A binder for this site on KIAA1549-like b, a protein from Euteleosteomorpha, has to satisfy two kinds of chemistry at once. Aromatic and aliphatic side chains lie exposed on the target and offer surface to bury, but acidic and basic groups sit right beside them, and covering a charge without giving it a partner is costly. Our starting point is a minibinder of 64 residues with three helices. The structures and effects described here are computed predictions, plausible but unverified by measurement.

The target sequence: MPVPGIHLQLKTVLRFVGPTDNIYSCSFVQILAKRLENAFDEAQDKVLETYNRLTVEIQSVTQESGSASVSVMYVVKNQDVILNGTVSSGLLNQLTAELVGYFLFYPPLIIAEHFPLKTTATRMMLL

The starting binder: MSKQDQKIFNSQVESLSKRSKKEQIIVLKLIIKVSNKVLDPPPPKRRKEMKEAFEKYLEEVLNQ

Structure prediction before any mutation:
Amino acid sequence: MPVPGIHLQLKTVLRFVGPTDNIYSCSFVQILAKRLENAFDEAQDKVLETYNRLTVEIQSVTQESGSASVSVMYVVKNQDVILNGTVSSGLLNQLTAELVGYFLFYPPLIIAEHFPLKTTATRMMLL
Amino acid sequence: MSKQDQKIFNSQVESLSKRSKKEQIIVLKLIIKVSNKVLDPPPPKRRKEMKEAFEKYLEEVLNQ
């Protein structure tokens, strides 16, 4: 499968990721994906769109040298369909930072950031 | 709790403390509610310790 377009991806930034956390391990990535899925399940319960349980596929986890902050890039899927980043970011941003921090077990610096394409048509596209 | 988990908890409490008493109670009750429903995948001991910390804080807020 090709890499998802940037407009489909979300960025979440976590704080206080310690040196004993192996952020590049498969287990850390799998656990984080599951925690994100639980958070999206809660966010879905706050809106009328409750058709399918959303899944999360992490694209990358990065940490700048000397930083306790970790950036997570991921996509959110409804079955086999990747949600537009505007839609998925809107869902997660329904939750408070403290609730998201509890689901992820790290306080967020950024709950969810999306990356719209530069064209106006893309920003106005179907939500 | 570990030093790392204490740091995480203290940050969450600091963030909550900026909210009104009414909002703090709402958010704390929701955190505790979801901890009872969502068991995957944090280690059970770590989850229990964090849940108990938030329960203690909720009691402190209620007694203000």
């Amino acid at each position: 499968m090709p890499v998802p377009g940037i407009h489909l991806q979300l960025k979440t930034v976590l704080r206080f990721v310690g040196p004993t956390d192996n952020i590049y391990s498969c287990s850390f990535v799998q656990i984080l994906a599951k925690r994100l899925e639980n958070a999206f399940d809660e966010a879905q319960d706050k809106v009328l769109e409750t058709y399918n349980r959303l899944t999360v596929e992490i694209q990358s986890v990065t940490q700048e040298s000397g930083s306790a902050s970790v950036s997570v890039m991921y996509v959110v899927k409804n079955q086999d369909v990747i949600l537009n980043g505007t839609v998925s970011s809107g869902l997660l941003n329904q939750l408070t930072a403290e609730l998201v921090g509890y689901f992820l077990f790290y306080p967020p610096l950024i709950i969810a950031e999306h990356f719209p394409l530069k064209t106006t048509a893309t920003r106005m596209m179907l939500l | 709790m570990s030093k790392q988990d204490q740091k995480i908890f203290n940050s969450q409490v600091e963030s909550l403390s900026k909210r009104s008493k009414k909002e703090q109670i709402i958010v704390l009750k929701l955190i505790i509610k979801v901890s009872n429903k969502v068991l995957d995948p944090p280690p059970p001991k770590r989850r229990k310790e964090m849940k108990e910390a938030f329960e203690k804080y909720l009691e402190e807020v209620l007694n203000q």

Each candidate adds a few binder mutations to the reference, meaning the best design so far. Because mutations arrive together, any explanation that singles one out is an inference.

We begin with Arg19Leu/Ser35Pro/Pro41Ala. Arg19 forms a salt bridge with target Glu98 and rests on Thr96, Ser35 touches target Tyr102, and Pro41 lies against target Ile31 and Arg35. With these mutations, the predicted verdict is a large impairment. No reliable bound arrangement emerges. Leucine cannot pair with an acid, and proline probably disturbs helix 2.

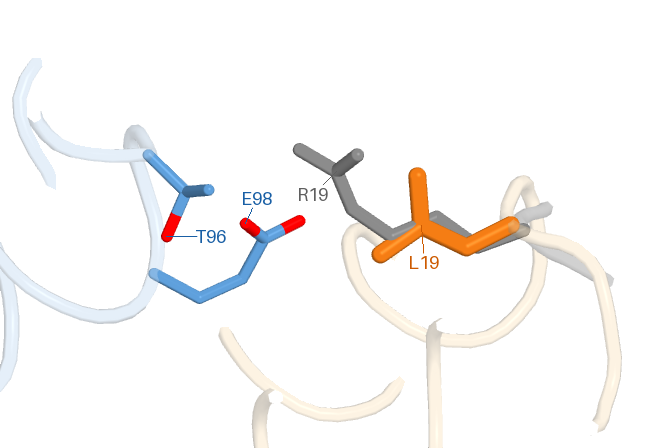
Arg19Leu overlaid on the reference pose near target Thr96 and Glu98, with the old side chain gray, the new one orange and target residues blue. In every panel, a dashed line is a polar contact in that particular model; the text counts only contacts that most of the models share.

In Ile31His/Leu62Glu, the binder's Ile31, on helix 2, starts out against target Glu98, Leu99 and Tyr102, while Leu62 has no lasting target contact. Predicted affinity improves, and this becomes the reference. His31 keeps Leu99 and Tyr102, and Glu62 stays out of the interface. Ser35 now hydrogen-bonds to target Tyr102, Asp5 reaches target Phe105, and Ile8 gains target Phe16 as Lys7 loses it. Arg46 also escapes the like charge of target Arg35. A small resettling of the whole binder may explain the gain.

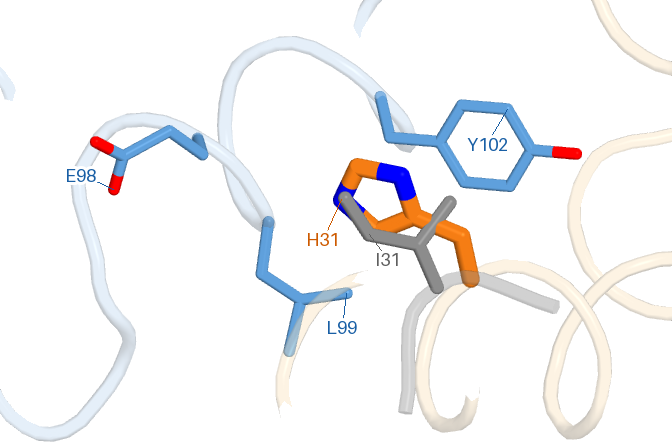
Ile31His beside target Glu98, Leu99 and Tyr102.

Lys7Met/Arg19Lys alters a lysine that grazes target Phe16 and the arginine paired with target Glu98. Modelling suggests much poorer binding. Met7 does settle against Phe16, but Lys19 hardly reaches Glu98, and the hydrogen bonds from Ser35 and Arg47 to target Tyr102 and Phe103 disappear. Positive charge alone seems insufficient at position 19, where arginine's longer reach may matter.

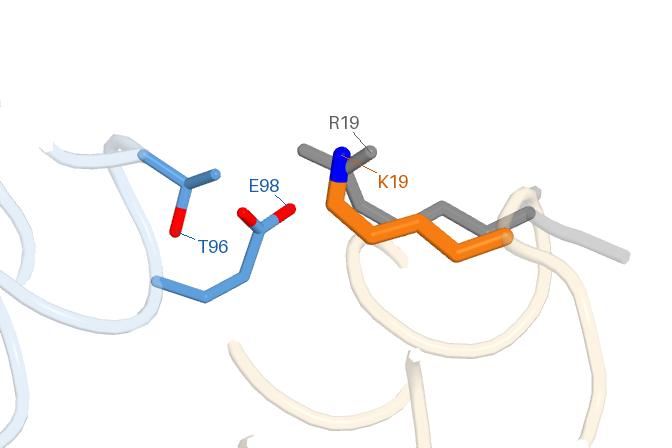
Arg19Lys beside target Thr96 and Glu98.

Next is Gln12Arg/Lys37Asn/Met50Trp. Gln12 hydrogen-bonds to the backbone of target Glu98, and Met50 touches target Phe105. Lys37 bridges to target Asp41 and Glu42, makes a backbone hydrogen bond with Asn38 and leans on Phe103. If these mutations go in, binding is expected to suffer badly. The model finds no convincing complex. Asparagine gives up the charge that suits the acidic pair, and the two larger residues may crowd their surroundings.

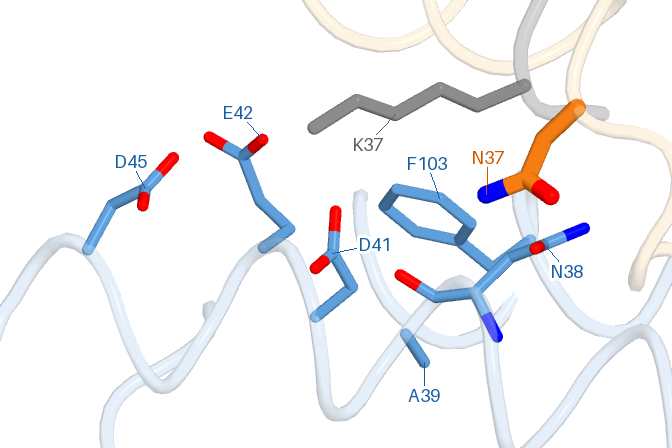
Lys37Asn overlaid on the reference pose near target Asn38, Asp41, Glu42 and Phe103.

Leu16Phe/Val27Thr changes a leucine lying against target Glu98 and a valine that only brushes target Thr96 and Glu98. Computed affinity falls far below the reference, and the binder's placement becomes uncertain. The modest original contacts don't explain this, though both residues could help hold the binder's helices together.

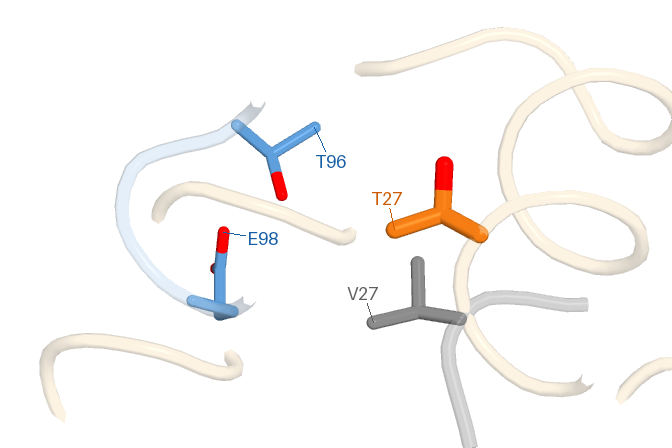
Val27Thr beside target Thr96 and Glu98.

Now consider Ile8Lys/Pro41Asn/Phe54Met. Ile8 nestles among target Phe16, Phe105, Tyr106 and Pro107, Pro41 touches target Ile31, and Phe54 meets target Tyr102. The prediction points to far weaker binding, with no trustworthy docked structure. Putting a charge in that ring-lined patch is a likely cost, and the other mutations also remove nonpolar surface.

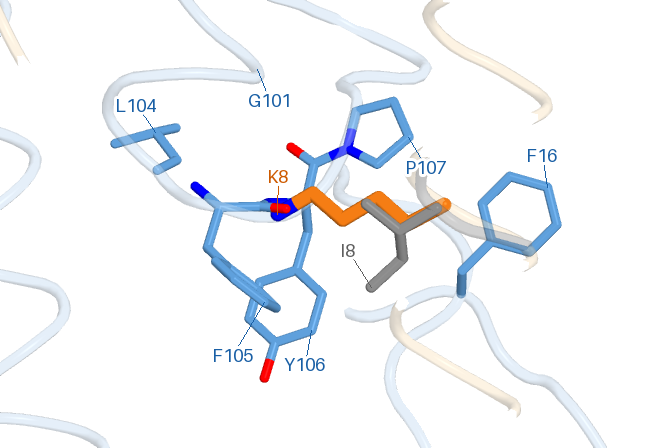
Ile8Lys overlaid on the reference pose near target Phe16, Phe105, Tyr106 and Pro107.

His31Trp/Arg46Tyr replaces the histidine on target Leu99 and Tyr102, along with an arginine that pairs with target Asp21 and lies across Phe105. The computed verdict is a severe impairment. The binder finds no definite seat. Tryptophan may be too broad for position 31, and tyrosine cannot supply the salt bridge.

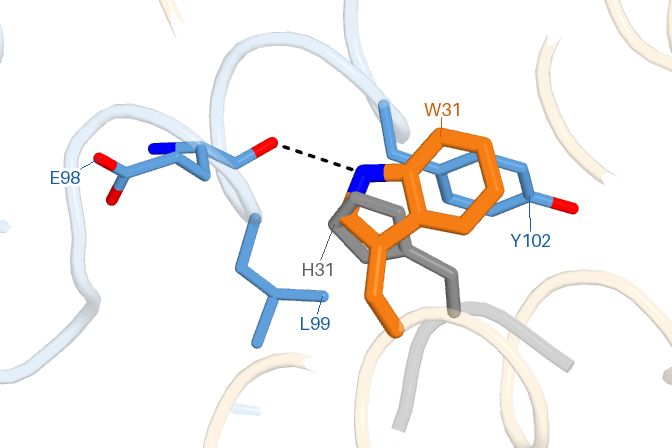
His31Trp beside target Glu98, Leu99 and Tyr102.

In Gln12Phe/Val38Pro/Arg47His, Gln12 begins bonded to the target Glu98 backbone, and Val38 covers target Tyr102 and Phe103. Arg47 hydrogen-bonds to the backbone of those two aromatics and touches target Phe105, despite the nearby positive charge of target Arg35. Predicted affinity declines steeply. Phe12 rests on target Gly101 and Pro107, Pro38 makes no steady contact, and His47 keeps only Phe105. Ser35 loses its hydrogen bond, and Lys37 lets go of target Asn38 and Asp41. The new packing apparently cannot pay for the polar links lost.

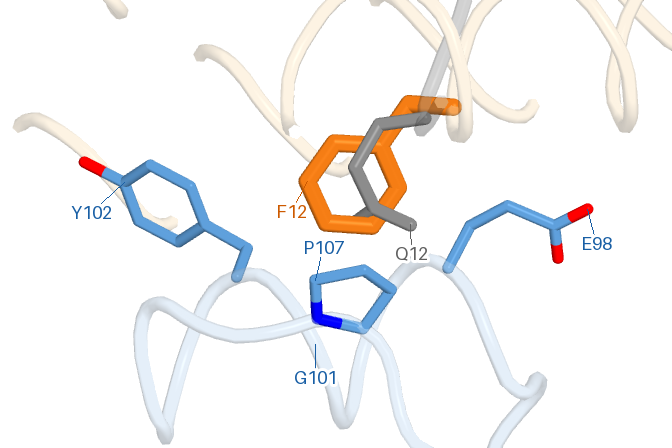
Gln12Phe beside target Glu98, Gly101, Tyr102 and Pro107.

Lys37Arg/Asp40Asn involves the lysine serving target Asp41 and Glu42 and a loop aspartate paired with target Arg35. Modelling suggests much weaker binding and yields no dependable pose. Both mutations look conservative, but asparagine removes a charge, and arginine's wide, flat tip may not fit where lysine's does.

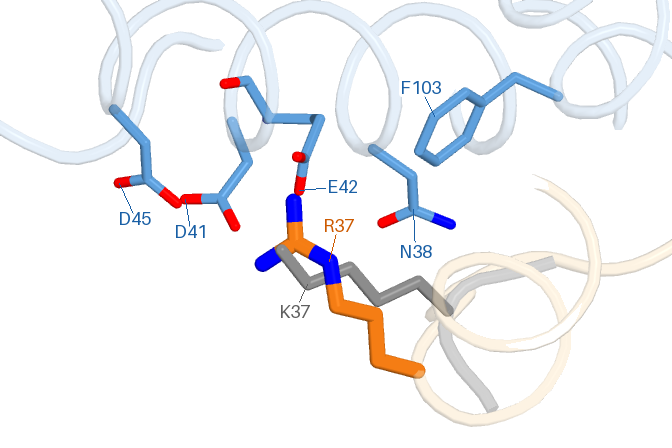
Lys37Arg overlaid on the reference pose near target Asn38, Asp41, Glu42 and Phe103.

Leu16Tyr/Val27Ile returns to the leucine on target Glu98 and the valine at the edge of target Thr96 and Glu98. With this pair in place, binding is predicted to be greatly impaired. Tyr16 still touches Glu98, Ile27 skims Thr96, and Lys7 and Ser35 even gain packing on target Phe16 and Tyr102, respectively. The contacts leave the result unexplained.

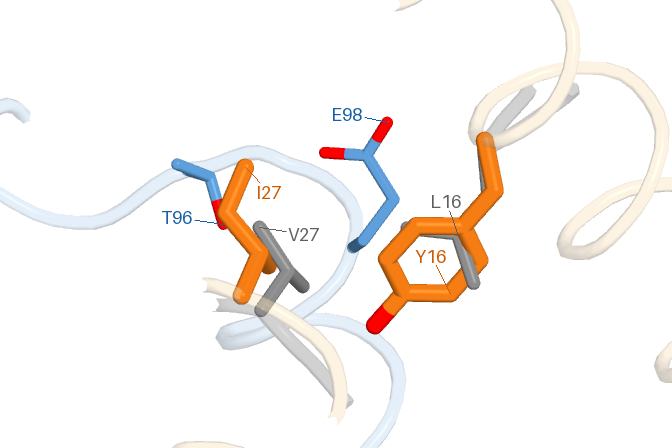
Leu16Tyr/Val27Ile beside target Thr96 and Glu98.

Asp40Glu/Arg47Tyr changes the partner of target Arg35 and the arginine that holds the backbone of target Tyr102 and Phe103. Expected affinity drops well below the reference. Glu40 switches to target Lys34, and Tyr47 keeps target Phe105 without the backbone bonds. Val38 slips off Tyr102, and Lys37 loses target Asn38. As with histidine, a ring at position 47 seems to preserve packing while sacrificing hydrogen bonds.

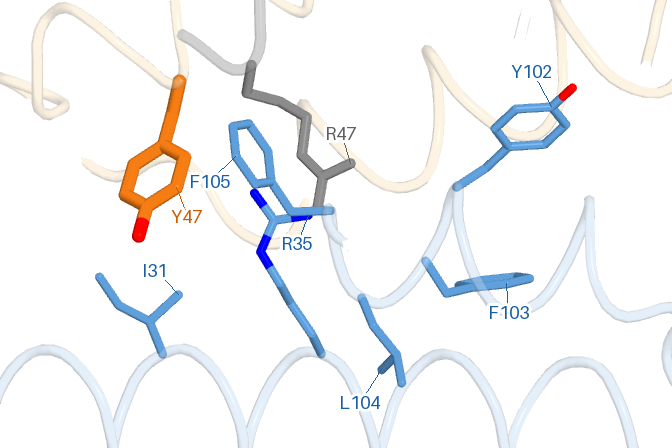
Arg47Tyr beside target Arg35, Tyr102, Phe103 and Phe105.

Ile8Leu/Leu16Glu swaps the isoleucine in the patch around target Phe16 and Pro107, and the leucine against target Glu98. The calculation indicates far poorer binding, without a settled complex. Glu16 would put one acid beside another, so repulsion is plausible. Whether leucine alone is tolerated at position 8 remains open.

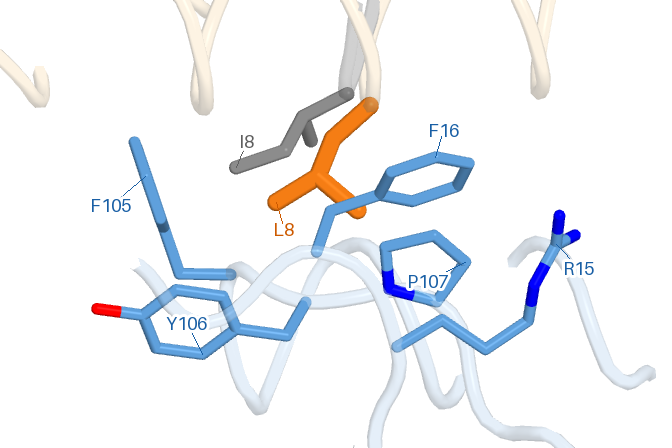
Ile8Leu overlaid on the reference pose near target Phe16, Phe105, Tyr106 and Pro107.

Gln12His/Val34Tyr/Lys37Arg alters the glutamine bonded to the target Glu98 backbone, a valine on target Tyr102 and Phe103, and the lysine at target Asp41 and Glu42. If these are introduced, the forecast for binding is a large loss. His12 bonds to the backbone of target Phe105 instead, Tyr34 keeps only Tyr102, and Arg37 forms neither salt bridge. Lys7 and Ser11 pick up packing, but Asp5 leaves Phe105, and Leu30 and His31 both leave target Leu99. The bulky tyrosine may be levering helix 2 away.

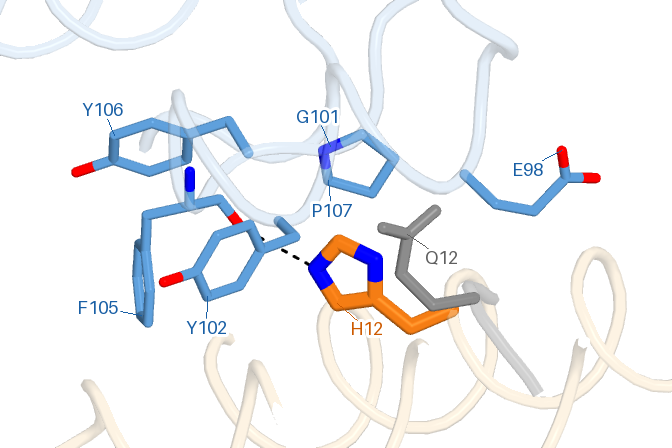
Gln12His beside target Glu98, Gly101, Phe105 and Pro107.

In Ser15Phe/Leu30Lys/Arg46Ala, the original residues hydrogen-bond to target Glu98, touch target Leu99 and pair with target Asp21, respectively. Modelled affinity declines sharply, and no clear binding mode survives. Phenylalanine and alanine each deprive a target acid of a partner, which could suffice whatever Lys30 does.

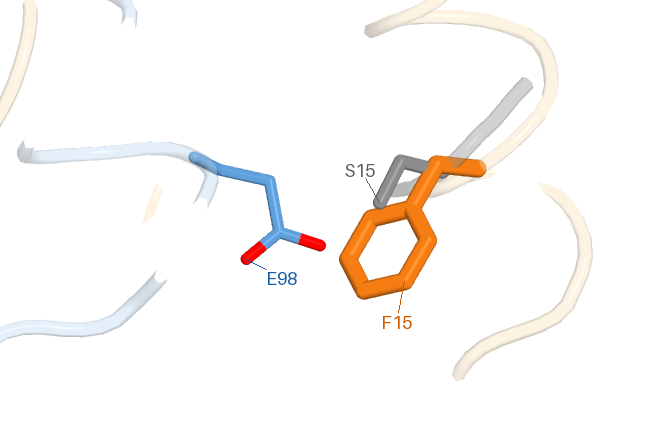
Ser15Phe overlaid on the reference pose near target Glu98.

Ser11Asp/Lys37Leu/Arg46Gly replaces a serine that hydrogen-bonds to target Arg15 and touches Phe16, plus the basic residues facing target Asp41, Glu42 and Asp21. Modelling suggests greatly weakened binding. The complex is left unresolved. Although aspartate might pair with Arg15, the salt bridges at positions 37 and 46 become impossible, and glycine may loosen helix 3.

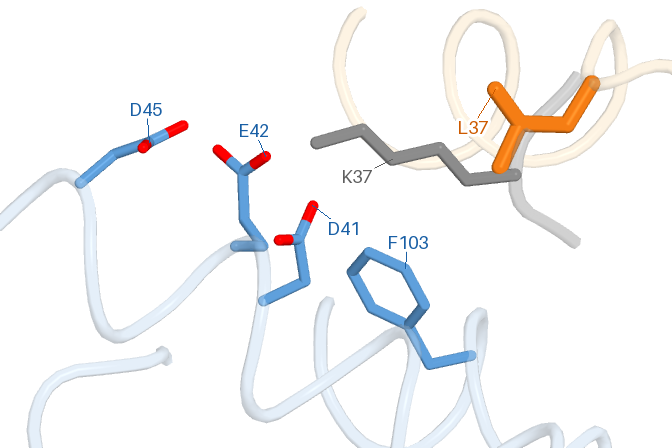
Lys37Leu overlaid on the reference pose near target Asp41, Glu42, Asp45 and Phe103.

Ser11Lys/Ser35Tyr/Arg47His changes residues that hydrogen-bond to target Arg15, to target Tyr102, and to the backbone of target Tyr102 and Phe103, in that order. The predicted verdict is a heavy impairment, with no credible pose. Lysine would face a like charge, tyrosine may be too large for serine's place, and histidine has already failed to keep those backbone bonds.

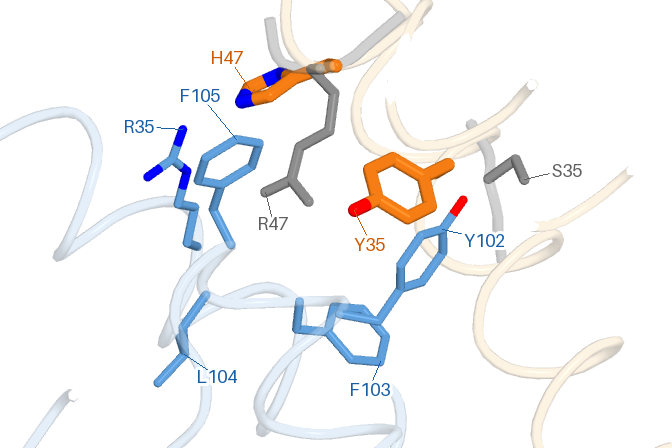
Arg47His and Ser35Tyr overlaid on the reference pose near target Arg35, Tyr102, Phe103 and Phe105.

In Leu30Arg/His31Met/Leu39Asp, Leu30 starts on target Leu99, His31 on target Leu99 and Tyr102, and Leu39 without a regular partner. Predicted affinity rises, making this the new reference. Arg30 keeps Leu99 while adding a salt bridge to target Glu42. Met31 spans target Glu98, Leu99 and Tyr102, and Asp39 pairs with target Lys34. The gain probably comes from adding complementary charges while preserving nonpolar contact, though the shares cannot be separated.

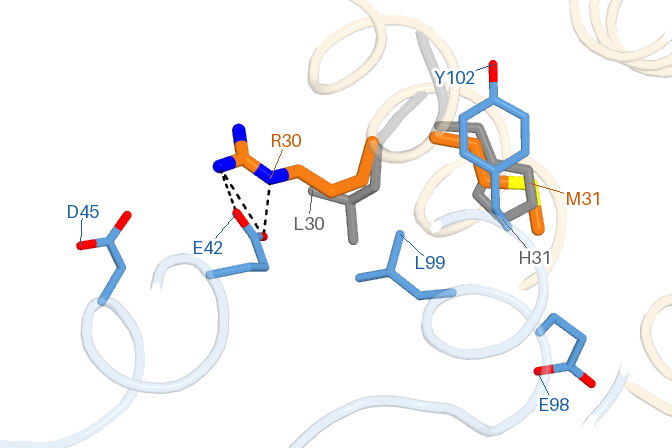
His31Met and Leu30Arg beside target Glu42, Glu98, Leu99 and Tyr102.

Asp39Ala/Phe54Leu changes that partner of target Lys34 and the phenylalanine on target Tyr102. The model suggests much poorer binding. Ala39 holds no contact, while Leu54 still touches Tyr102. Asp40 also loses target Arg35, and Ile8 and Gln12 lose target Tyr106 and Pro107, respectively. The acidic loop may help position the whole binder, although the smaller residue at 54 could contribute to the loss.

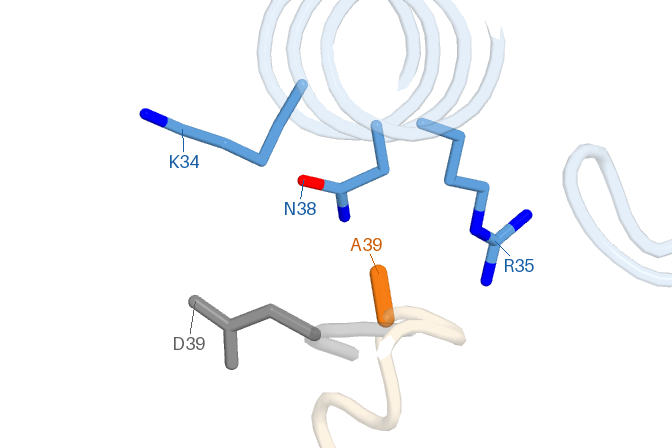
Asp39Ala beside target Lys34, Arg35 and Asn38.

Gln12Glu/Leu16Glu/Met31Ile alters three residues that meet target Glu98. Gln12 bonds to its backbone and touches target Gly101 and Pro107, Leu16 lies against it, and Met31 covers it along with target Leu99 and Tyr102. With these mutations, binding is expected to deteriorate greatly. No well-defined complex forms. Isoleucine was accommodated in the starting binder, so the new negative charges near Glu98 are the likelier cause.

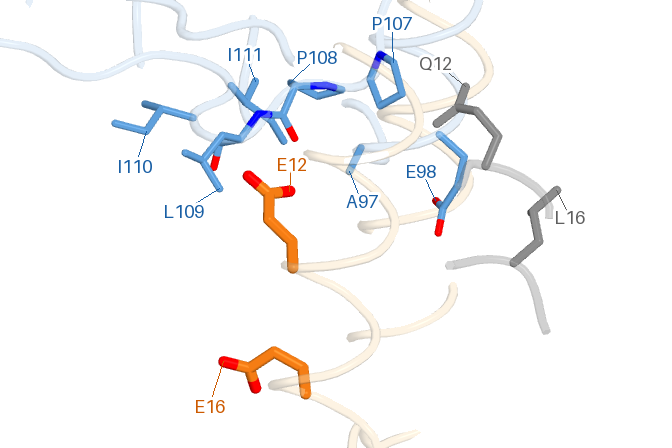
Gln12Glu/Leu16Glu overlaid on the reference pose near target Ala97, Glu98 and Pro107.

The best design overall carries Leu30Arg/Ile31Met/Leu39Asp/Leu62Glu, with position 31 having passed through histidine. It is predicted to bind far better than the starting binder, and its interface is modelled with confidence.

Its sequence: MSKQDQKIFNSQVESLSKRSKKEQIIVLKRMIKVSNKVDDPPPPKRRKEMKEAFEKYLEEVENQ

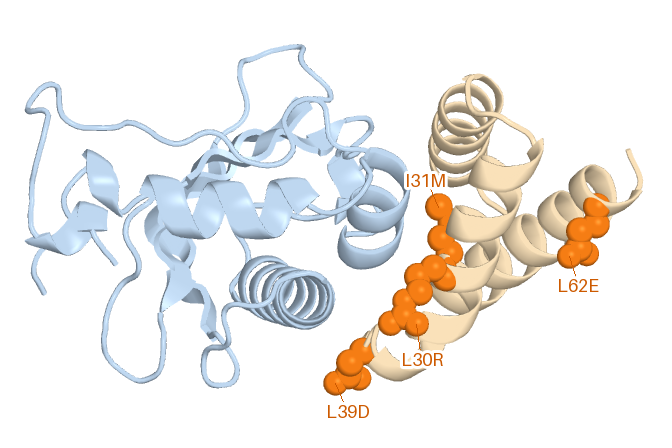
The whole final complex, with the target pale blue, the binder pale orange and side chains that differ from the start as orange spheres.

For this target, the predictions favor a nonpolar center bordered by well-matched polar groups. The binder's Ile8 fills the patch formed by target Phe16, Phe105, Tyr106 and Pro107. Met31, Val34, Val38 and Phe54 surround target Tyr102, with the two valines also covering Phe103, while Met50 rests on target Phe105. Moderate size appears to suit positions 31 and 34.

Around this center, the favored binder offers Arg19 to target Glu98, Arg30 to target Glu42, Lys37 to target Asp41 and Glu42, and Arg46 to target Asp21. Its loop residues Asp39 and Asp40 answer target Lys34 and Arg35. Gln12 and Arg47 supply hydrogen bonds to the target's backbone, and the small Ser15 and Ser35 bond to target Glu98 and Tyr102.

The predictions discourage acids near target Glu98, a charge at position 8, proline in helix 2, and large rings in place of small or hydrogen-bonding side chains. Even swapping lysine and arginine at positions 19 and 37 accompanies lost salt bridges, so each charge probably needs the right length and shape as well as the right sign.